The target is a nuclear transport factor 2 family protein.

Target sequence: MAGDAHDTITRFWEIQDRGDYAPLADLFADDAQVVDPVYGTFTGGEAIAGFFTMMNTEMAKVGATFRLVDLAGDDEAAWAQWEVTTTDGRPPRQGVGVYRVSNGRLTYYKDYMNA

Starting binder: DEEAERERRFLRRLRRFFRALFRTRLSGFSREQAKALLADILESIPPRRPGARAFVEEVEERFLRAFP

A model of the two together, with the target as the first chain:
């Protein structure tokens, strides 16, 4: 049986697959934190909304496509394995996310990506 | 009972997740990134899931032992 964190990340990937990052901010609590391996740390709803709007621009620059490889989680935490491919000649990169949910909203979202 | 069955299913899914992670994902991570990731995963597992916590602690220990 899946839990709130698992389902929230499933929803995250459904929204992201539509091709617009900006709505992802709505999944986050007002006091949440996003830690991105490239762009750094974004704390609070306004900063997180800015991060996802920026991601539209930045990911379009390199033709990025993200793929969910595997997802595990329960009510409070979830973990994802994902892959990103780009159109700039670089080989695919792999990543792992560590996520936490409270009261139906993401409170912690940290991605790790290999070199 | 129902709670024990849920814990066993969760642990099976977590073991599958980590097996795949070790096979394909960690090969490109630096040693320090992998340590940080495993620690972060452990921190994210709630105390009421002692089986899952024990499994991740074992994985972390094996990783540190195998890394020169």
């Amino acid at each position: 049986m899946a839990g709130d964190a698992h389902d929230t990340i499933t929803r995250f990937w459904e929204i992201q697959d539509r091709g617009d990052y900006a709505p992802l901010a709505d999944l986050f609590a007002d006091d949440a934190q996003v830690v991105d391996p490239v762009y750094g740390t974004f704390t609070g709803g306004e900063a997180i909304a800015g991060f996802f709007t920026m991601m539209n621009t930045e990911m379009a620059k390199v033709g990025a496509t993200f793929r969910l490889v595997d997802l595990a989680g329960d009510d409070e935490a979830a973990w994802a394995q994902w892959e990103v491919t780009t159109t700039d000649g670089r080989p695919p990169r792999q990543g792992v996310g560590v996520y936490r949910v409270s009261n139906g909203r993401l409170t912690y979202y940290k991605d790790y990506m290999n070199a | 009972d129902e709670e024990a069955e849920r814990e066993r299913r969760f642990l099976r899914r977590l073991r599958r997740f980590f097996r795949a992670l070790f096979r394909t994902r960690l090969s490109g991570f630096s040693r320090e990134q992998a340590k940080a990731l495993l620690a972060d995963i452990l921190e994210s597992i709630p105390p009421r899931r002692p089986g899952a916590r024990a499994f991740v602690e074992e994985v972390e220990e094996r990783f540190l032992r195998a890394f020169p």

All structures and binding outcomes here are computed predictions, not measurements.

## Trial 1: R16K/I41D

Binder Arg16 grazes target Asp70, and binder Ile41 rests against target Trp79. Is R16K/I41D predicted to bind more strongly or more weakly than the starting design, our baseline?

Result: Far more weakly. No reliable bound arrangement emerges, probably because charged aspartate suits the tryptophan's nonpolar surface poorly.

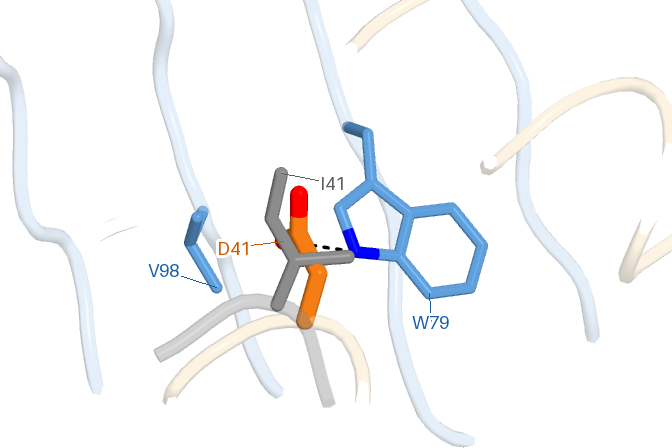
I41D near target Trp79 and Val98, with the old side chain gray, the new one orange and target residues blue. Here and below, any dashes link polar atoms that lie close in one sampled model; the text goes by what most predictions agree on, which may be fewer bonds.

## Trial 2: F10I/F29D/L37P

Binder Phe10 covers target Gly73, Asp74 and Trp79; Phe29 meets target Tyr112, Met113 and Asn114; Leu37 touches target Val96 and Tyr112. Does F10I/F29D/L37P send predicted binding up, down or nowhere?

Result: Sharply down. The binder has no convincing placement. Lost hydrophobic packing and a proline in its second helix could both contribute.

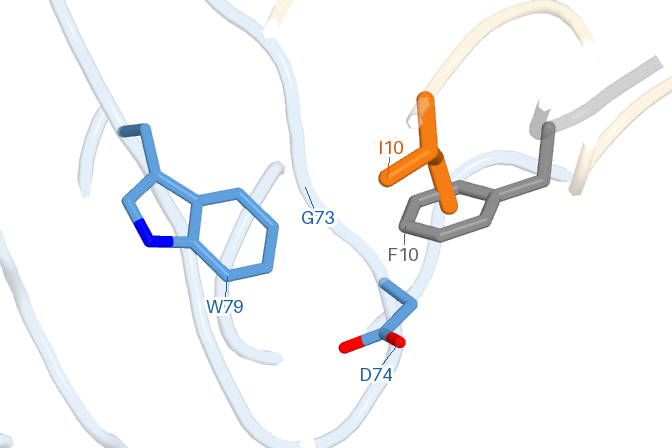
F10I beside target Gly73, Asp74 and Trp79.

## Trial 3: L21Y/G28N

Binder Leu21 lies against target Gln81, while Gly28 skims target Asn114 and Ala115. What does L21Y/G28N do to modelled binding?

Result: It becomes much weaker. Tyr21 reaches target Val96 and Asn28 meets target Asn114. Salt bridges appear elsewhere, but binder Ser44 loses its hydrogen bond to target Trp79, and Pro46 leaves target Glu76. The bulkier residues may reseat the binder.

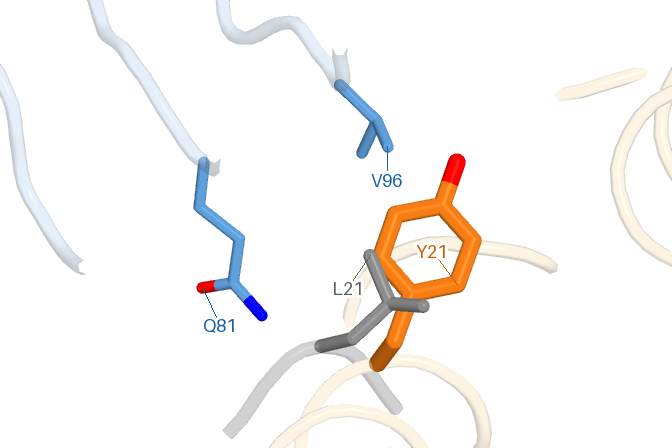
L21Y with target Gln81 and Val96.

## Trial 4: F17W/R25K/L37S

Binder Phe17 spans target strand residues Asp70, Ala72 and Trp79 through Gln81. Arg25 touches target Val69, Gln81 and Gln94, and Leu37 target Val96 and Tyr112. True or false: F17W/R25K/L37S lowers predicted binding.

Result: True, greatly. No dependable complex forms. Tryptophan may crowd the strands, and serine may be too small and polar to replace leucine.

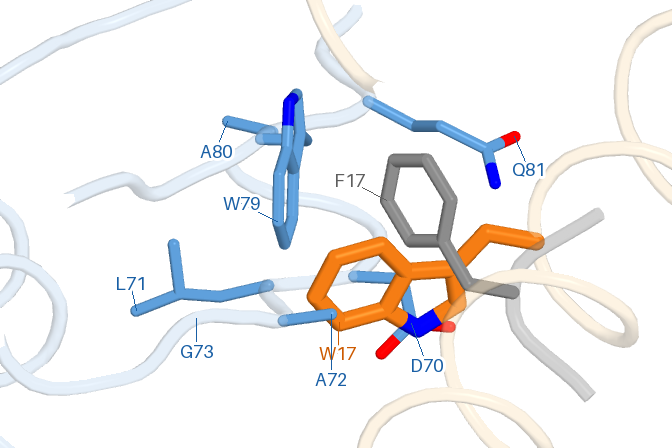
F17W laid onto the baseline's pose, near target Asp70, Ala72, Trp79 and Gln81.

## Trial 5: F17Y/D40E

Binder Phe17 covers those same strands; Asp40 touches target Val98 and hydrogen-bonds to target Tyr108 and Tyr112. Is F17Y/D40E favourable or unfavourable for predicted binding?

Result: Very unfavourable. Tyr17 adds a hydrogen bond to target Ala80's backbone. Glu40 gains a salt bridge to target Lys110 but loses packing against Tyr112. These contacts do not explain so large a drop.

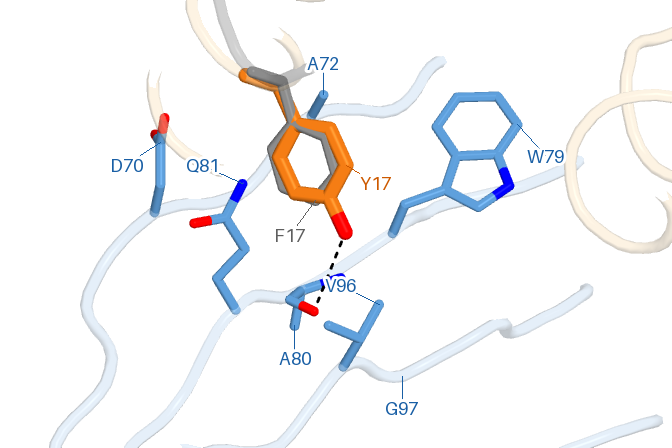
F17Y among target Asp70, Trp79, Ala80 and Gln81.

## Trial 6: L37I/I41Q

On the binder's second helix, Leu37 meets target Val96 and Tyr112, and Ile41 meets target Trp79. Should we expect L37I/I41Q to be a stronger or weaker binder?

Result: Weaker, in the prediction. Both positions keep their partners, and Gln41 adds target Val98, but the binder shifts and its Phe10 loses its contacts. Altered shape or added polarity may be responsible.

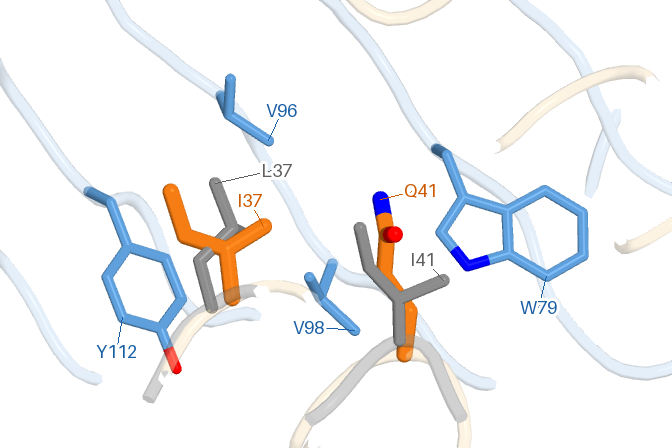
L37I/I41Q with target Trp79, Val96, Val98 and Tyr112.

## Trial 7: D40E/E43N

Binder Asp40 bonds to target Tyr108 and Tyr112, while Glu43 brushes target Arg100. Up, down or flat: where does D40E/E43N take computed binding?

Result: Far down. Glu40 pairs with target Lys110, Asn43 finds no lasting partner, and the binder's following loop loses contacts with target Trp79 and Glu76. That loosening may outweigh the new salt bridge.

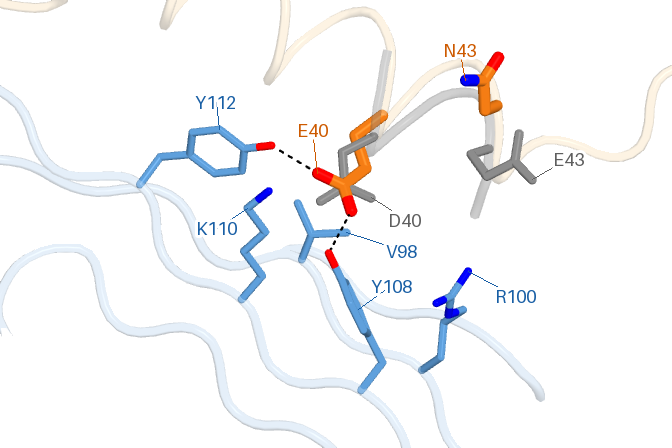
D40E/E43N near target Arg100, Tyr108, Lys110 and Tyr112.

## Trial 8: A20S/P46S

Binder Ala20, in the first helix, scarcely reaches target Gln81; loop residue Pro46 leans on target Glu76. What consequence does A20S/P46S have?

Result: Predicted binding strengthens, and this becomes the baseline. Ser20 hydrogen-bonds to target Gln81, and Ser46 to target Glu76. Small hydroxyl groups plausibly suit these polar partners, though neither edit is tested alone.

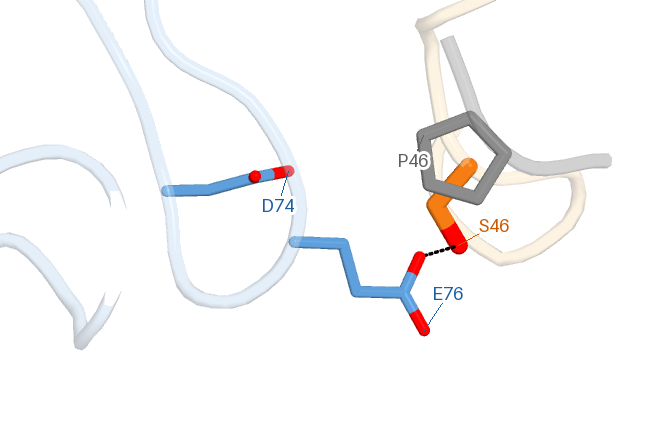
P46S beside target Asp74 and Glu76.

## Trial 9: F10Y/D40W/I41N

Binder Phe10 and Ile41 touch target Trp79. Asp40 bonds to target Tyr108 and Tyr112, and now pairs with target Arg100. True or false: F10Y/D40W/I41N is predicted to bind less well than the baseline.

Result: True, by a wide margin. The binder cannot be placed confidently. Bulky tryptophan may disrupt the polar network, while asparagine removes hydrophobic surface.

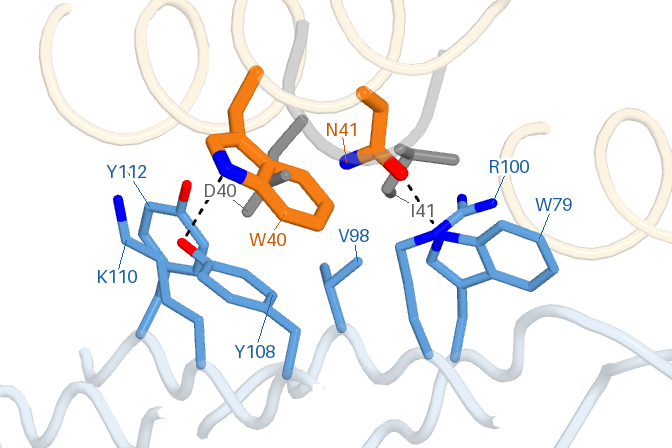
D40W/I41N with target Trp79, Arg100, Tyr108 and Tyr112.

## Trial 10: F29L/R49I

In the binder's loops, Phe29 covers target Tyr112 through Asn114, and Arg49 forms a salt bridge with target Asp74. Is F29L/R49I favourable or unfavourable?

Result: Strongly unfavourable for modelled binding. Leu29 retains only target Met113, Ile49 hardly reaches target Asp74, and binder Gln33 loses its hydrogen bond to the target backbone. Both loops seem to lose their grip.

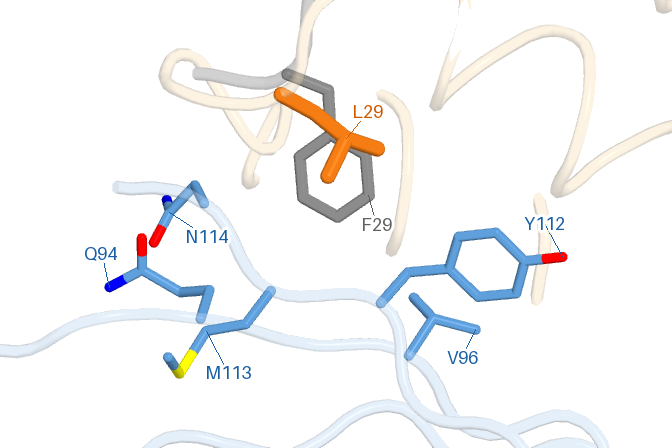
F29L near target Tyr112, Met113 and Asn114.

## Trial 11: R25G/D40E

Binder Arg25 now only grazes target Gln94; Asp40 engages target Val98, Arg100, Tyr108 and Tyr112. Is R25G/D40E a stronger or weaker predicted binder?

Result: Stronger, and both edits join the baseline. Glu40 trades target Arg100 for Lys110, Gly25 makes only light contact, and binder Phe29 gains target Gln94. Since D40E also appears in two losing variants, its value may depend on its companions; removing arginine perhaps lets the binder settle differently.

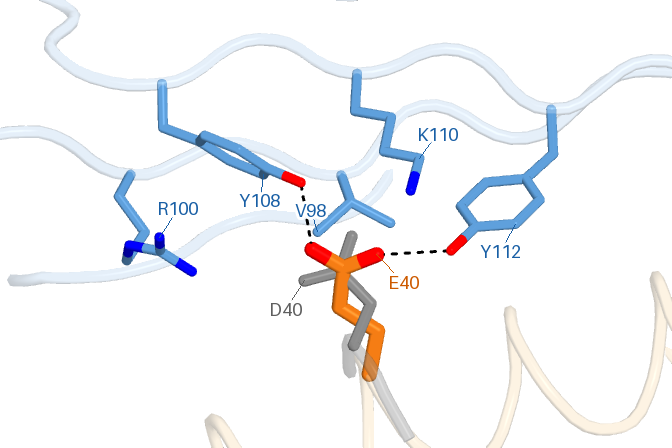
D40E among target Arg100, Tyr108, Lys110 and Tyr112.

## Trial 12: R13G/V59S

Binder Arg13 skims target Ala2 and Ala72; Val59, in the binder's third helix, has no persistent target contact. With R13G/V59S, is predicted binding up, down or flat?

Result: About flat, so the baseline stays. Gly13 still brushes target Ala72. Binder Ser44 regains a hydrogen bond to target Trp79 while Leu21 leaves target Gln81, changes that may offset each other.

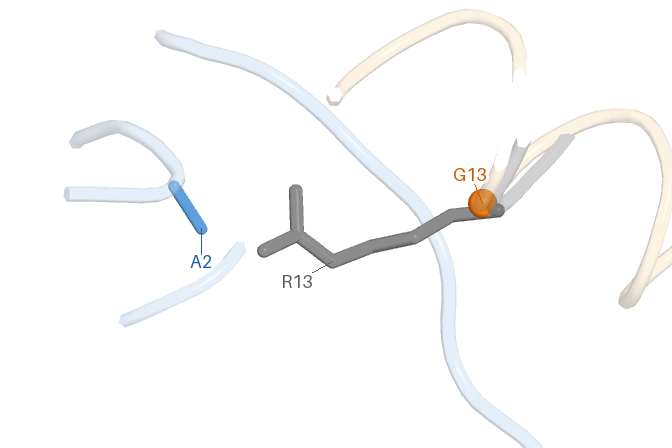
R13G near target Ala2.

## Trial 13: R9Y/F17I

Binder Arg9 just reaches target Met1, while Phe17 spreads over target Asp70 through Ala72 and Trp79 through Gln81. What does R9Y/F17I do to computed binding?

Result: It becomes far weaker, with no trustworthy bound arrangement. Isoleucine probably cannot replace the broad, flat ring, although R9Y may contribute.

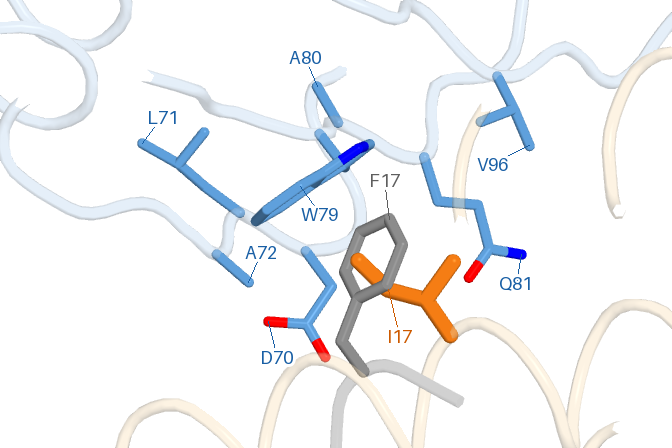
F17I with target Asp70, Ala72, Trp79 and Gln81.

## Trial 14: R13G/E58R/E60S

Binder Arg13 lightly touches target Ala2 and Ala72; Glu58 and Glu60, on the binder's third helix, lack stable target contacts. True or false: R13G/E58R/E60S weakens predicted binding.

Result: False; it improves, giving a new baseline. Gly13 grazes target Ala72, while Arg58 and Ser60 remain unengaged. Binder Glu40 gains packing against target Tyr112, and the other shifts match trial 12. The contacts explain little, though reduced negative charge might help near the target's acidic residues.

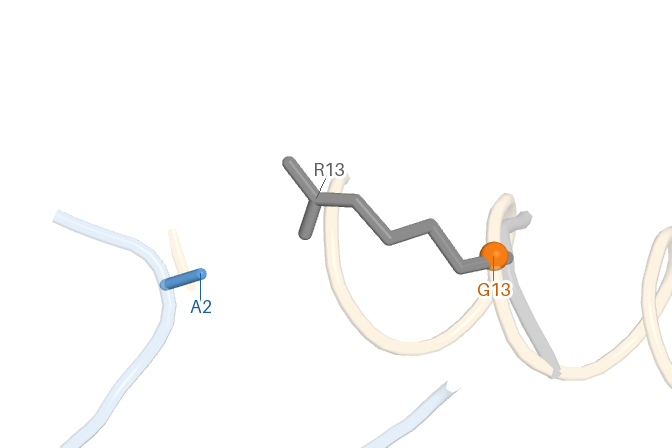
R13G beside target Ala2.

## Trial 15: T24S/E57R

Binder Thr24 hydrogen-bonds to target Gln81, and binder Glu57 has no regular target partner. Is T24S/E57R favourable or unfavourable for predicted binding?

Result: Neither; it looks neutral, and the baseline stands. Ser24 only brushes target Gln81 and Gln94, and Arg57 gains no contact, suggesting the lost hydrogen bond is dispensable here.

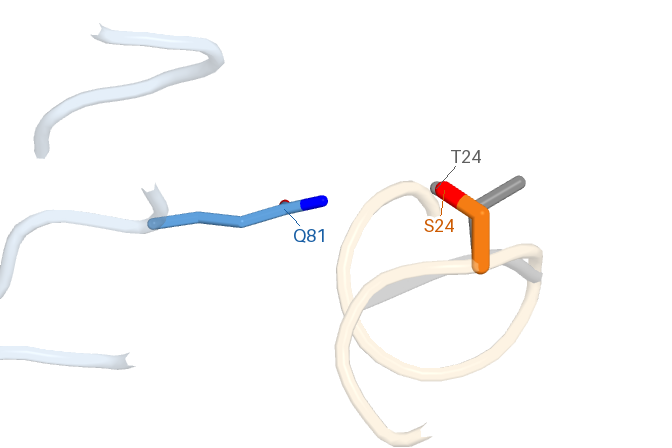
T24S beside target Gln81.

## Trial 16: F17Y/E40D

Binder Phe17 lies across the strands around target Ala80, and Glu40 pairs with target Lys110. Is F17Y/E40D predicted to be stronger or weaker than the baseline?

Result: About on par, so neither edit is kept. Tyr17 bonds to target Ala80's backbone, and Asp40 pairs with target Arg100 while holding both tyrosines. The two arrangements seem comparable in this setting.

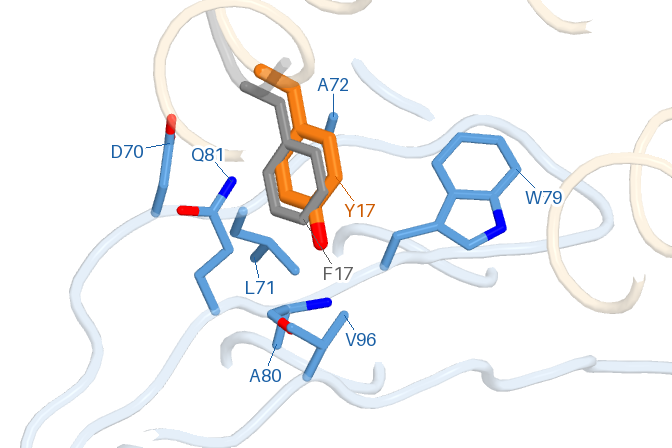
F17Y among target Asp70, Trp79, Ala80 and Gln81.

## What this target wants

The best design comes from trial 14. It carries R13G/A20S/R25G/D40E/P46S/E58R/E60S and is predicted to bind far better than the start, with a confidently modelled interface.

Final binder: DEEAERERRFLRGLRRFFRSLFRTGLSGFSREQAKALLAEILESISPRRPGARAFVERVSERFLRAFP

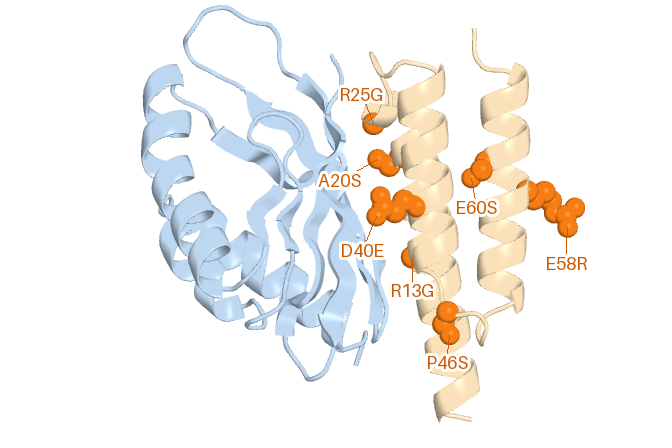
The final complex, with the target pale blue, the binder pale orange and side chains that differ from the start as orange spheres.

The predictions favour hydrophobic cover over the target's strands. Binder Phe10, Leu14, Phe17, Ile41 and Ile45 surround target Trp79, while binder Phe29 and Leu37 meet target Tyr112. Binder position 17 suits phenylalanine, with tyrosine tolerated in one combination.

Around this core, they favour matched polar groups: an acid at binder position 40 for target Tyr108, Tyr112 and a nearby positive charge; serines at 20 and 44 for target Gln81 and Trp79; and arginines at 16, 48 and 49 for target Asp70, Glu76 and Asp74.

They disfavour variants that make binder position 41 polar, replace Leu37, remove the rings at 10, 17 or 29, or put tryptophan at 17 or 40 or tyrosine at 21. Because every trial combines edits, each of these single-position preferences remains an inference.